Shaping a nanobody against a Methylophaga DUF2384 protein

Let's begin with a phenylalanine. It sits on a helix of our target, a DUF2384 domain-containing protein from Methylophaga, and side chains from the starting nanobody's CDR1 and CDR2 loops crowd around its ring. Every structure and binding effect here is computed, and none is measured.

Here is the target: MSNPKIQQLQEDESYIKISQKYPHIAKKLIIFWGSEFCEPYLDSLFTETRSGTRRGFPPEDMQALLNIRLLHEELYELERKQDIWTYPH

And here is the starting nanobody: QVQLQESGGGLVQAGGSLRLSCAASRSLENVKDMNWYRQPPGMQRELVATISTFGYTKYADSVKGRFTISRDRARNTVYLQMNSLKPEDTGVYYCNARVYNDEVNDFYDYWGQGTQVTVSS

Backbone model:
Amino acid sequence: MSNPKIQQLQEDESYIKISQKYPHIAKKLIIFWGSEFCEPYLDSLFTETRSGTRRGFPPEDMQALLNIRLLHEELYELERKQDIWTYPH
Amino acid sequence: QVQLQESGGGLVQAGGSLRLSCAASRSLENVKDMNWYRQPPGMQRELVATISTFGYTKYADSVKGRFTISRDRARNTVYLQMNSLKPEDTGVYYCNARVYNDEVNDFYDYWGQGTQVTVSS
Repeated sequence: MSNPKIQQLQEDESYIKISQKYPHIAKKLIIFWGSEFCEPYLDSLFTETRSGTRRGFPPEDMQALLNIRLLHEELYELERKQDIWTYPH
Repeated sequence: QVQLQESGGGLVQAGGSLRLSCAASRSLENVKDMNWYRQPPGMQRELVATISTFGYTKYADSVKGRFTISRDRARNTVYLQMNSLKPEDTGVYYCNARVYNDEVNDFYDYWGQGTQVTVSS
């Protein structure tokens, strides 16, 4: 039985674009989906560093990554606000 | 298929230190994170520390600043360094790995058997 929130990511237009161009990023997004690590991971991909030396994504790819981040924020707002990520007993 | 084996537990005086190890029987694919839980006597199992595959860490408030989780990828081992131990830290400590299973498009948990930590006053 498939996880419905993972399915929502897999059906997302921005994710599909990322998966076609950056399959290793797409795999990590699946693995981290629904965890407190997902948004920090996405933030680590953005071009802004204190040094400014890291190469960036093209603007359309950056927008796609941002859209994926916003989807995670929307889907997991309760977990993030209450710090109740899906940990086993 | 994959087994997690904890070691390093024991009896220690308050203020002392212990290092727990959790060895995986083989390299794990698609790991989201690895975790340490503990179960104090007569209480529910609680999350102590987590480390993501990319190095992000998180700690329970009760252990923050005293415990450190780390990972040795080459040895397929996760560690929990426990300093300034208190009697309240007494319990069975469990290693856990959360793994994405692409055949069912969902996550699965691997658990170790647990190692006893007893902190005397």

Numbering is sequential along each chain, without an antibody scheme. That phenylalanine is target F37, and the binder's CDR3 lies further along, over target I6, I31 and the N-terminus. Each round mutates the best design so far and is compared with it.

We start with N30D/T53F/V104T, a variant predicted to lose affinity. The new CDR2 ring at 53 leans on target K28 and F32, but D30 only grazes target I31, and T104 stays peripheral. Binder K32 also leaves target F37, and binder F54 leaves target P40, which may outweigh the added ring.

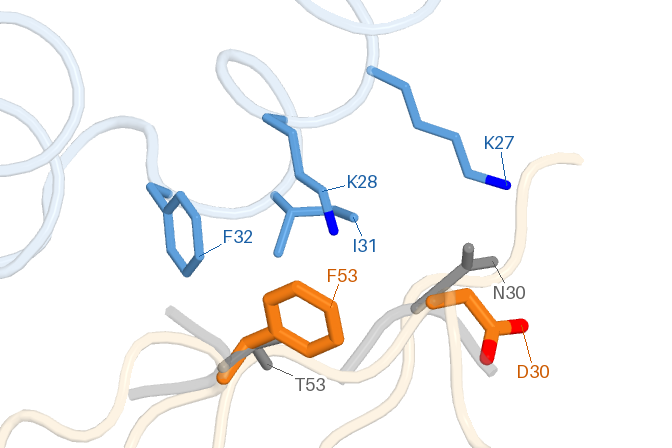
T53F and N30D near target K28, I31 and F32, with old side chains gray, new ones orange and target residues blue. Each close-up shows one of several predicted models, with close polar atoms joined by dashes; some don't hold up in repeat predictions, and the text doesn't count them.

In round two, the predicted effect of N30M/K32L/N105S is strongly negative. No reliable binding arrangement emerges, so we can reason only from the old contacts. Binder K32 spanned target I31, F32 and F37, while N105 hydrogen-bonded to target S2 and Q10. Leucine and serine may be too short for those jobs.

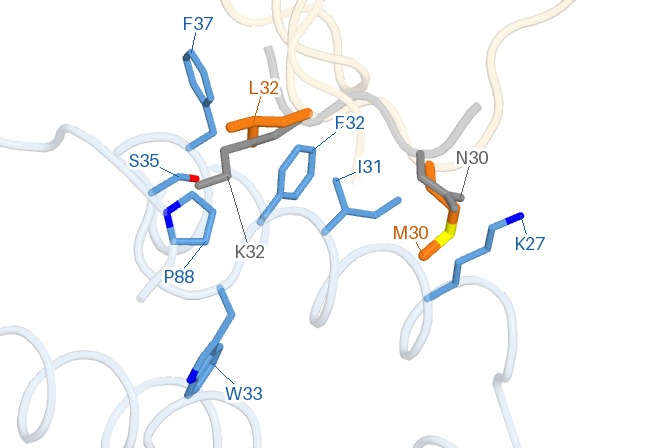
K32L and N30M near target K27, I31, F32 and F37.

Looking at Y56V/R98Y/Y100G/F107L, the computed verdict is very unfavorable. The complex becomes uncertain. Binder Y56 covered target F37 and P40, and Y100 and F107 shared target I6 and I31. Removing those rings together plausibly uncovers too much hydrophobic surface.

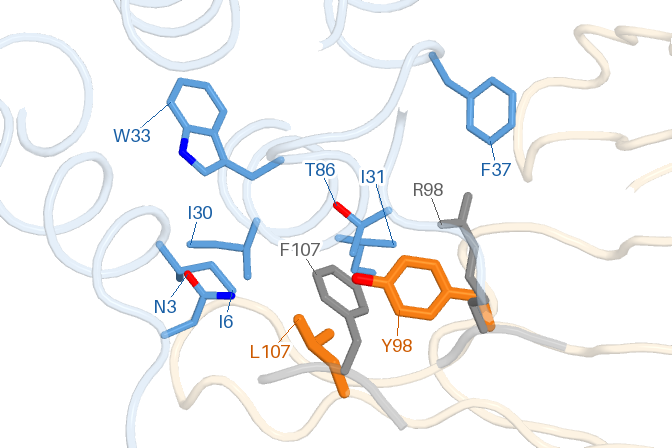
F107L and R98Y, laid onto the earlier pose, near target I6, I31 and F37.

The D33L/F54I/R98Q/N105T variant is expected to lose much of its affinity. It finds no convincing placement. Binder F54 nestled among target F32, F37, P40 and Y41, where branched isoleucine may be a poor substitute for a flat ring, though the other mutations could also be responsible.

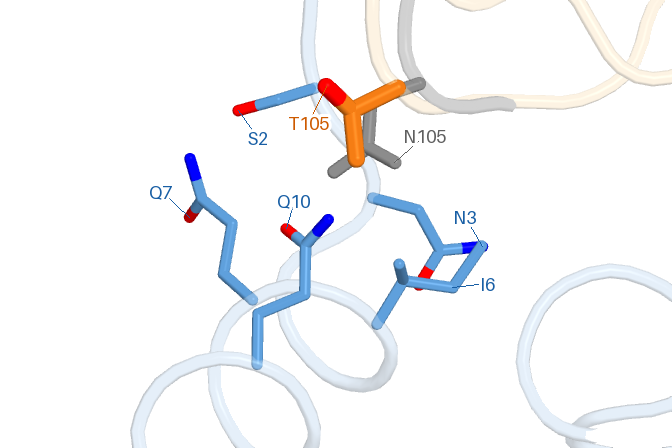
N105T near target S2, N3, I6 and Q10.

For N30K/T53L/D106Y, the modelled effect on binding is sharply negative. Again the geometry is unresolved. Binder D106 hydrogen-bonded to target N3, and a bulky tyrosine might not fit there. Lysine at 30 could also bring positive charge near target K27.

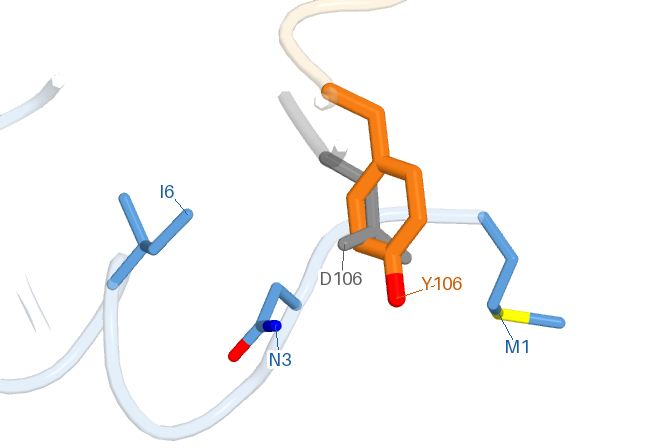
D106Y, laid onto the earlier pose, near target M1, N3 and I6.

With K58F/D106Q/F107W, the predicted verdict is heavily unfavorable. There is no trustworthy complex to inspect. Phenylalanine cannot keep binder K58's salt bridge to target D83, and the larger CDR3 side chains may crowd target N3 and I6.

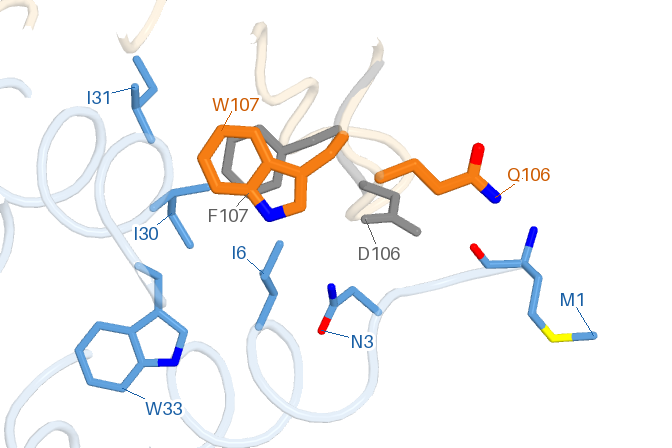
F107W and D106Q, laid onto the earlier pose, near target N3, I6 and I31.

The D33S/T53D/N101D variant is predicted to gain affinity. Binder T53 only brushed target F32, whereas aspartate forms a salt bridge with target K28. Serine at 33 keeps the contact with target F37 while removing a charge beside that ring, and position 101 has no lasting contact either way. The first two changes make chemical sense, although we can't divide the credit. We carry all three forward.

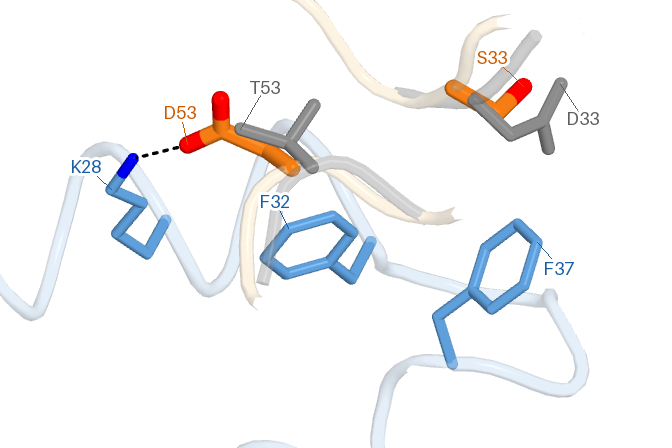
T53D and D33S near target K28, F32 and F37.

In round eight, the computed effect of D102E/V104I/Y108V is about neutral. Glutamate preserves binder D102's salt bridge to target K27, position 104 still skims the target's N-terminus, and 108 remains off the interface. With only modest shifts elsewhere, these CDR3 positions look tolerant. The best design so far stands.

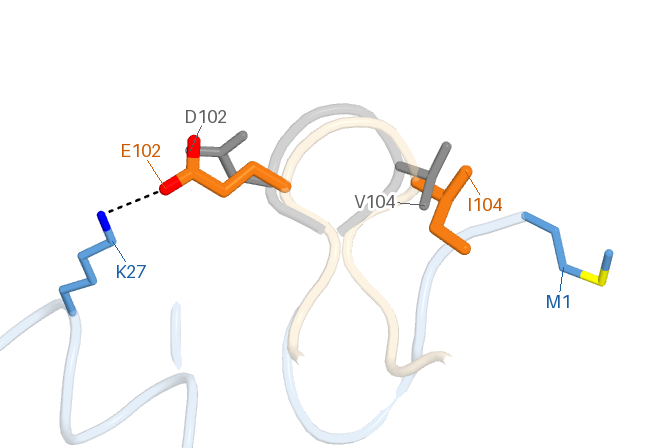
V104I and D102E near target M1 and K27.

Looking at N30S/F54Y/R98L/Y100D, the modelled verdict is strongly unfavorable. The binder has no dependable position. Its Y100 lay across target I6, K27, I30 and I31, so aspartate puts a charge on a largely greasy patch. That is a reasonable suspect, and it leaves us unable to judge the other mutations.

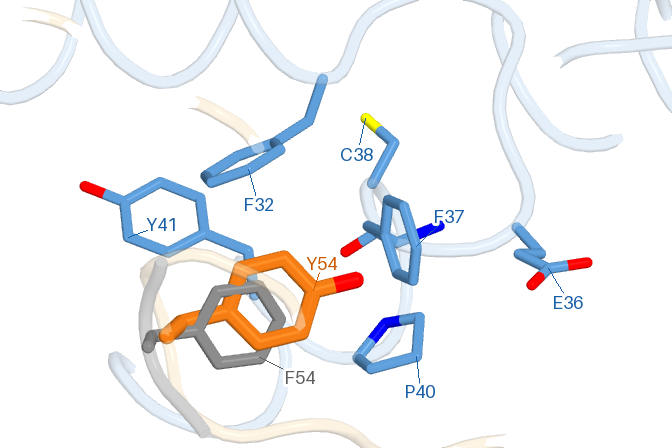
F54Y, laid onto the earlier pose, near target F32, F37, P40 and Y41.

The V31I/F54W/Y59M/V104W variant is expected to suffer a large loss of affinity. Yet tryptophan at 54 touches the same target residues as phenylalanine, and the other three positions stay marginal. The contacts don't explain this result.

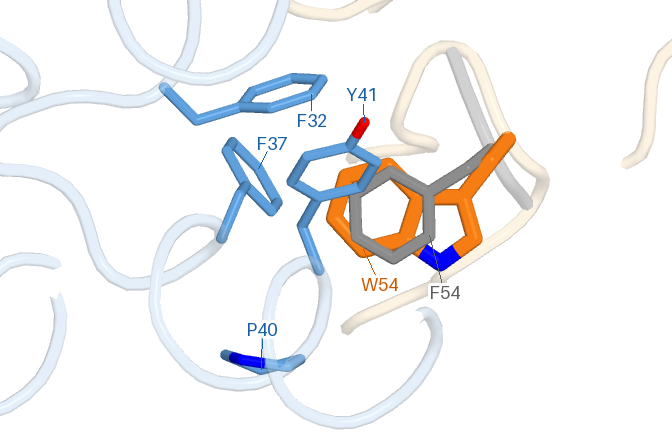
F54W among target F32, F37, P40 and Y41.

The predicted effect of S33N/D106N/F107H is roughly neutral. Binder N33 stays against target F37, and N106 trades its hydrogen bond to target N3 for one to the backbone of target M1. Histidine at 107 gives up hydrophobic contact with target I6 and I31 but bonds to that I31's backbone. The exchanges seem to balance, and we don't keep them.

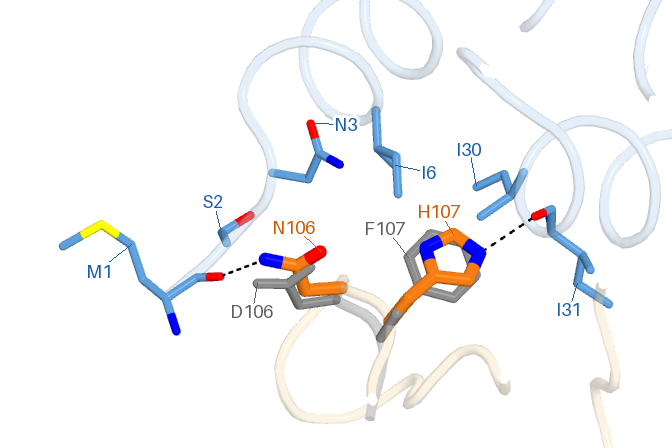
D106N and F107H near target M1, N3, I6 and I31.

For S33H/S52G/F54R/Y100D, the computed verdict is very unfavorable. No credible complex forms in the model. Charges replace the binder's rings at both 54 and 100, probably a poor match for their hydrophobic surroundings, and glycine removes a side chain that touched target F37.

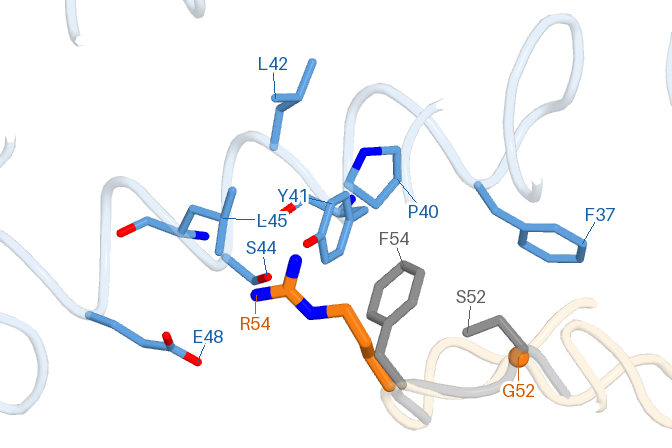
F54R and S52G, laid onto the earlier pose, near target F37, P40 and Y41.

The N30M/Y56W/Y100F variant is predicted to lose affinity by a wide margin. Binder M30 now rests on target K27 and I31, and W56 extends to target E36. But F100 loses touch with that same K27 and I31, and binder D102's salt bridge disappears. Perhaps methionine displaces the ring, or perhaps the tyrosine hydroxyl matters.

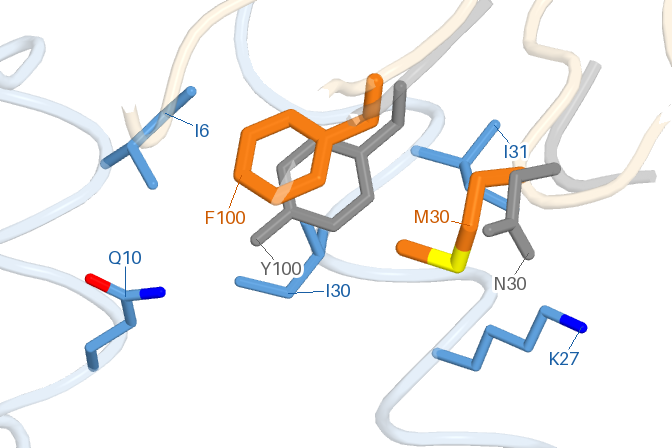
Y100F and N30M near target I6, K27, I30 and I31.

In round fourteen, the modelled effect of K32Y/S33R/T50Q/D53E is strongly negative. We get no clear docking geometry. Binder positions 32, 33 and 50 all bordered target F37, so making them bulkier together may overfill the space around it.

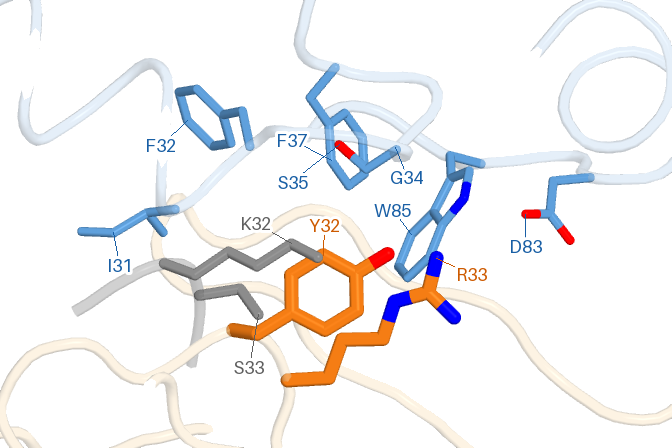
K32Y and S33R near target I31, F32, S35 and F37.

Looking at K32V/S33T/N105G/F107Y, the predicted verdict is unfavorable. Binder Y107 adds hydrogen bonds to the target backbone at I30, I31 and G34. However, V32 no longer reaches target F37, and G105 forfeits the bonds to target S2 and Q10, keeping only its backbone link to target N3. Binder D53's salt bridge goes too. The losses apparently dominate.

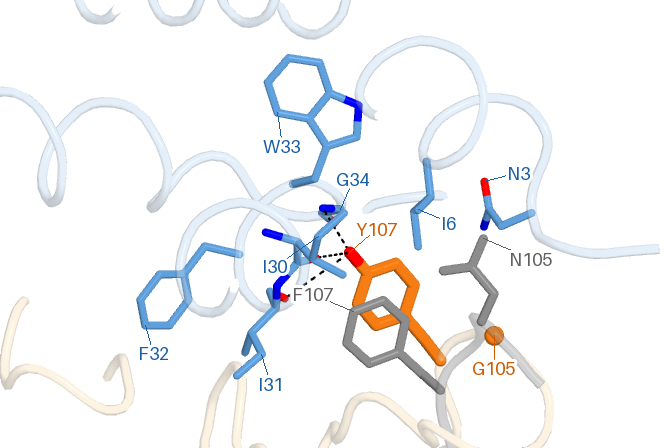
F107Y and N105G near target N3, I6, I31 and G34.

The K32N/F54Y/V104I/Y108V variant is expected to gain affinity. Binder N32 stays beside target F37 and exchanges lysine's other packing for hydrogen bonds to target S35 and the backbone of target I31. Y54 keeps phenylalanine's contacts and adds bonds to the backbone of target F37 and Y41. Binder D102's salt bridge is lost. V104I and Y108V, still peripheral, belonged to round eight's neutral set, so the benefit probably comes from 32, 54 or both. All four go forward.

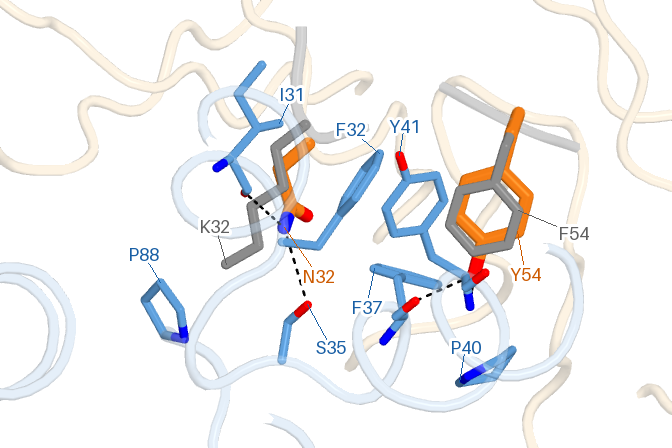
F54Y and K32N near target I31, S35, F37 and Y41.

The computed effect of N32L/D53Y/K58Y is severely negative. The placement becomes unreliable. Leucine cannot make binder N32's hydrogen bonds, and tyrosine cannot form the salt bridge that binder K58 by now makes with target E36. A ring at 53, where aspartate now rests against target F32, may add crowding.

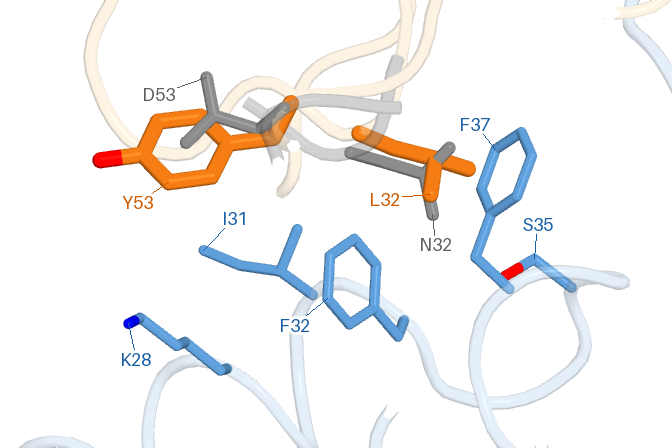
N32L and D53Y near target K28, I31, F32, S35 and F37.

That leaves round sixteen's design as the overall best, carrying K32N/D33S/T53D/F54Y/N101D/V104I/Y108V. It has a confidently modelled interface and is predicted to bind far better than the start.

Here is its sequence: QVQLQESGGGLVQAGGSLRLSCAASRSLENVNSMNWYRQPPGMQRELVATISDYGYTKYADSVKGRFTISRDRARNTVYLQMNSLKPEDTGVYYCNARVYDDEINDFVDYWGQGTQVTVSS

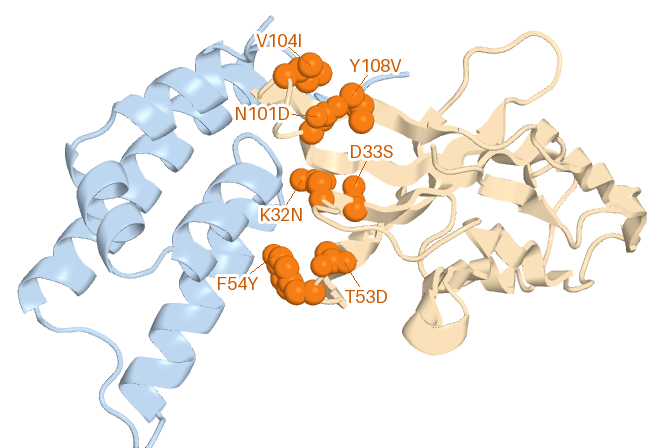
The final complex, with the target pale blue, the binder pale orange and side chains that differ from the start as orange spheres.

So what does this target want? The predictions favor aromatic cover on two hydrophobic patches. Binder Y54 and Y56 serve the one around target F37 and P40, with tyrosine at 54 also bonding to the backbone. Binder Y100 and F107 serve the one around target I6 and I31, although histidine at 107 is tolerated in one combination.

Around those rings, the predictions favor compact polar side chains: asparagine at binder 32, serine or threonine at 33, 50 and 52 as in the best design, and hydrogen-bonding N105 and D106 against the target's N-terminus. They also favor keeping binder K58 opposite target E36, and aspartate at 53, though its bridge to target K28 does not persist.

Since the mutations come in groups, the cautions are inferences too. Avoid charging or stripping away the binder's rings at 54 and 100, adding bulk around target F37, or giving up the side-chain bonds of binder N105. An extra contact seems to help little when established ones are lost to make it.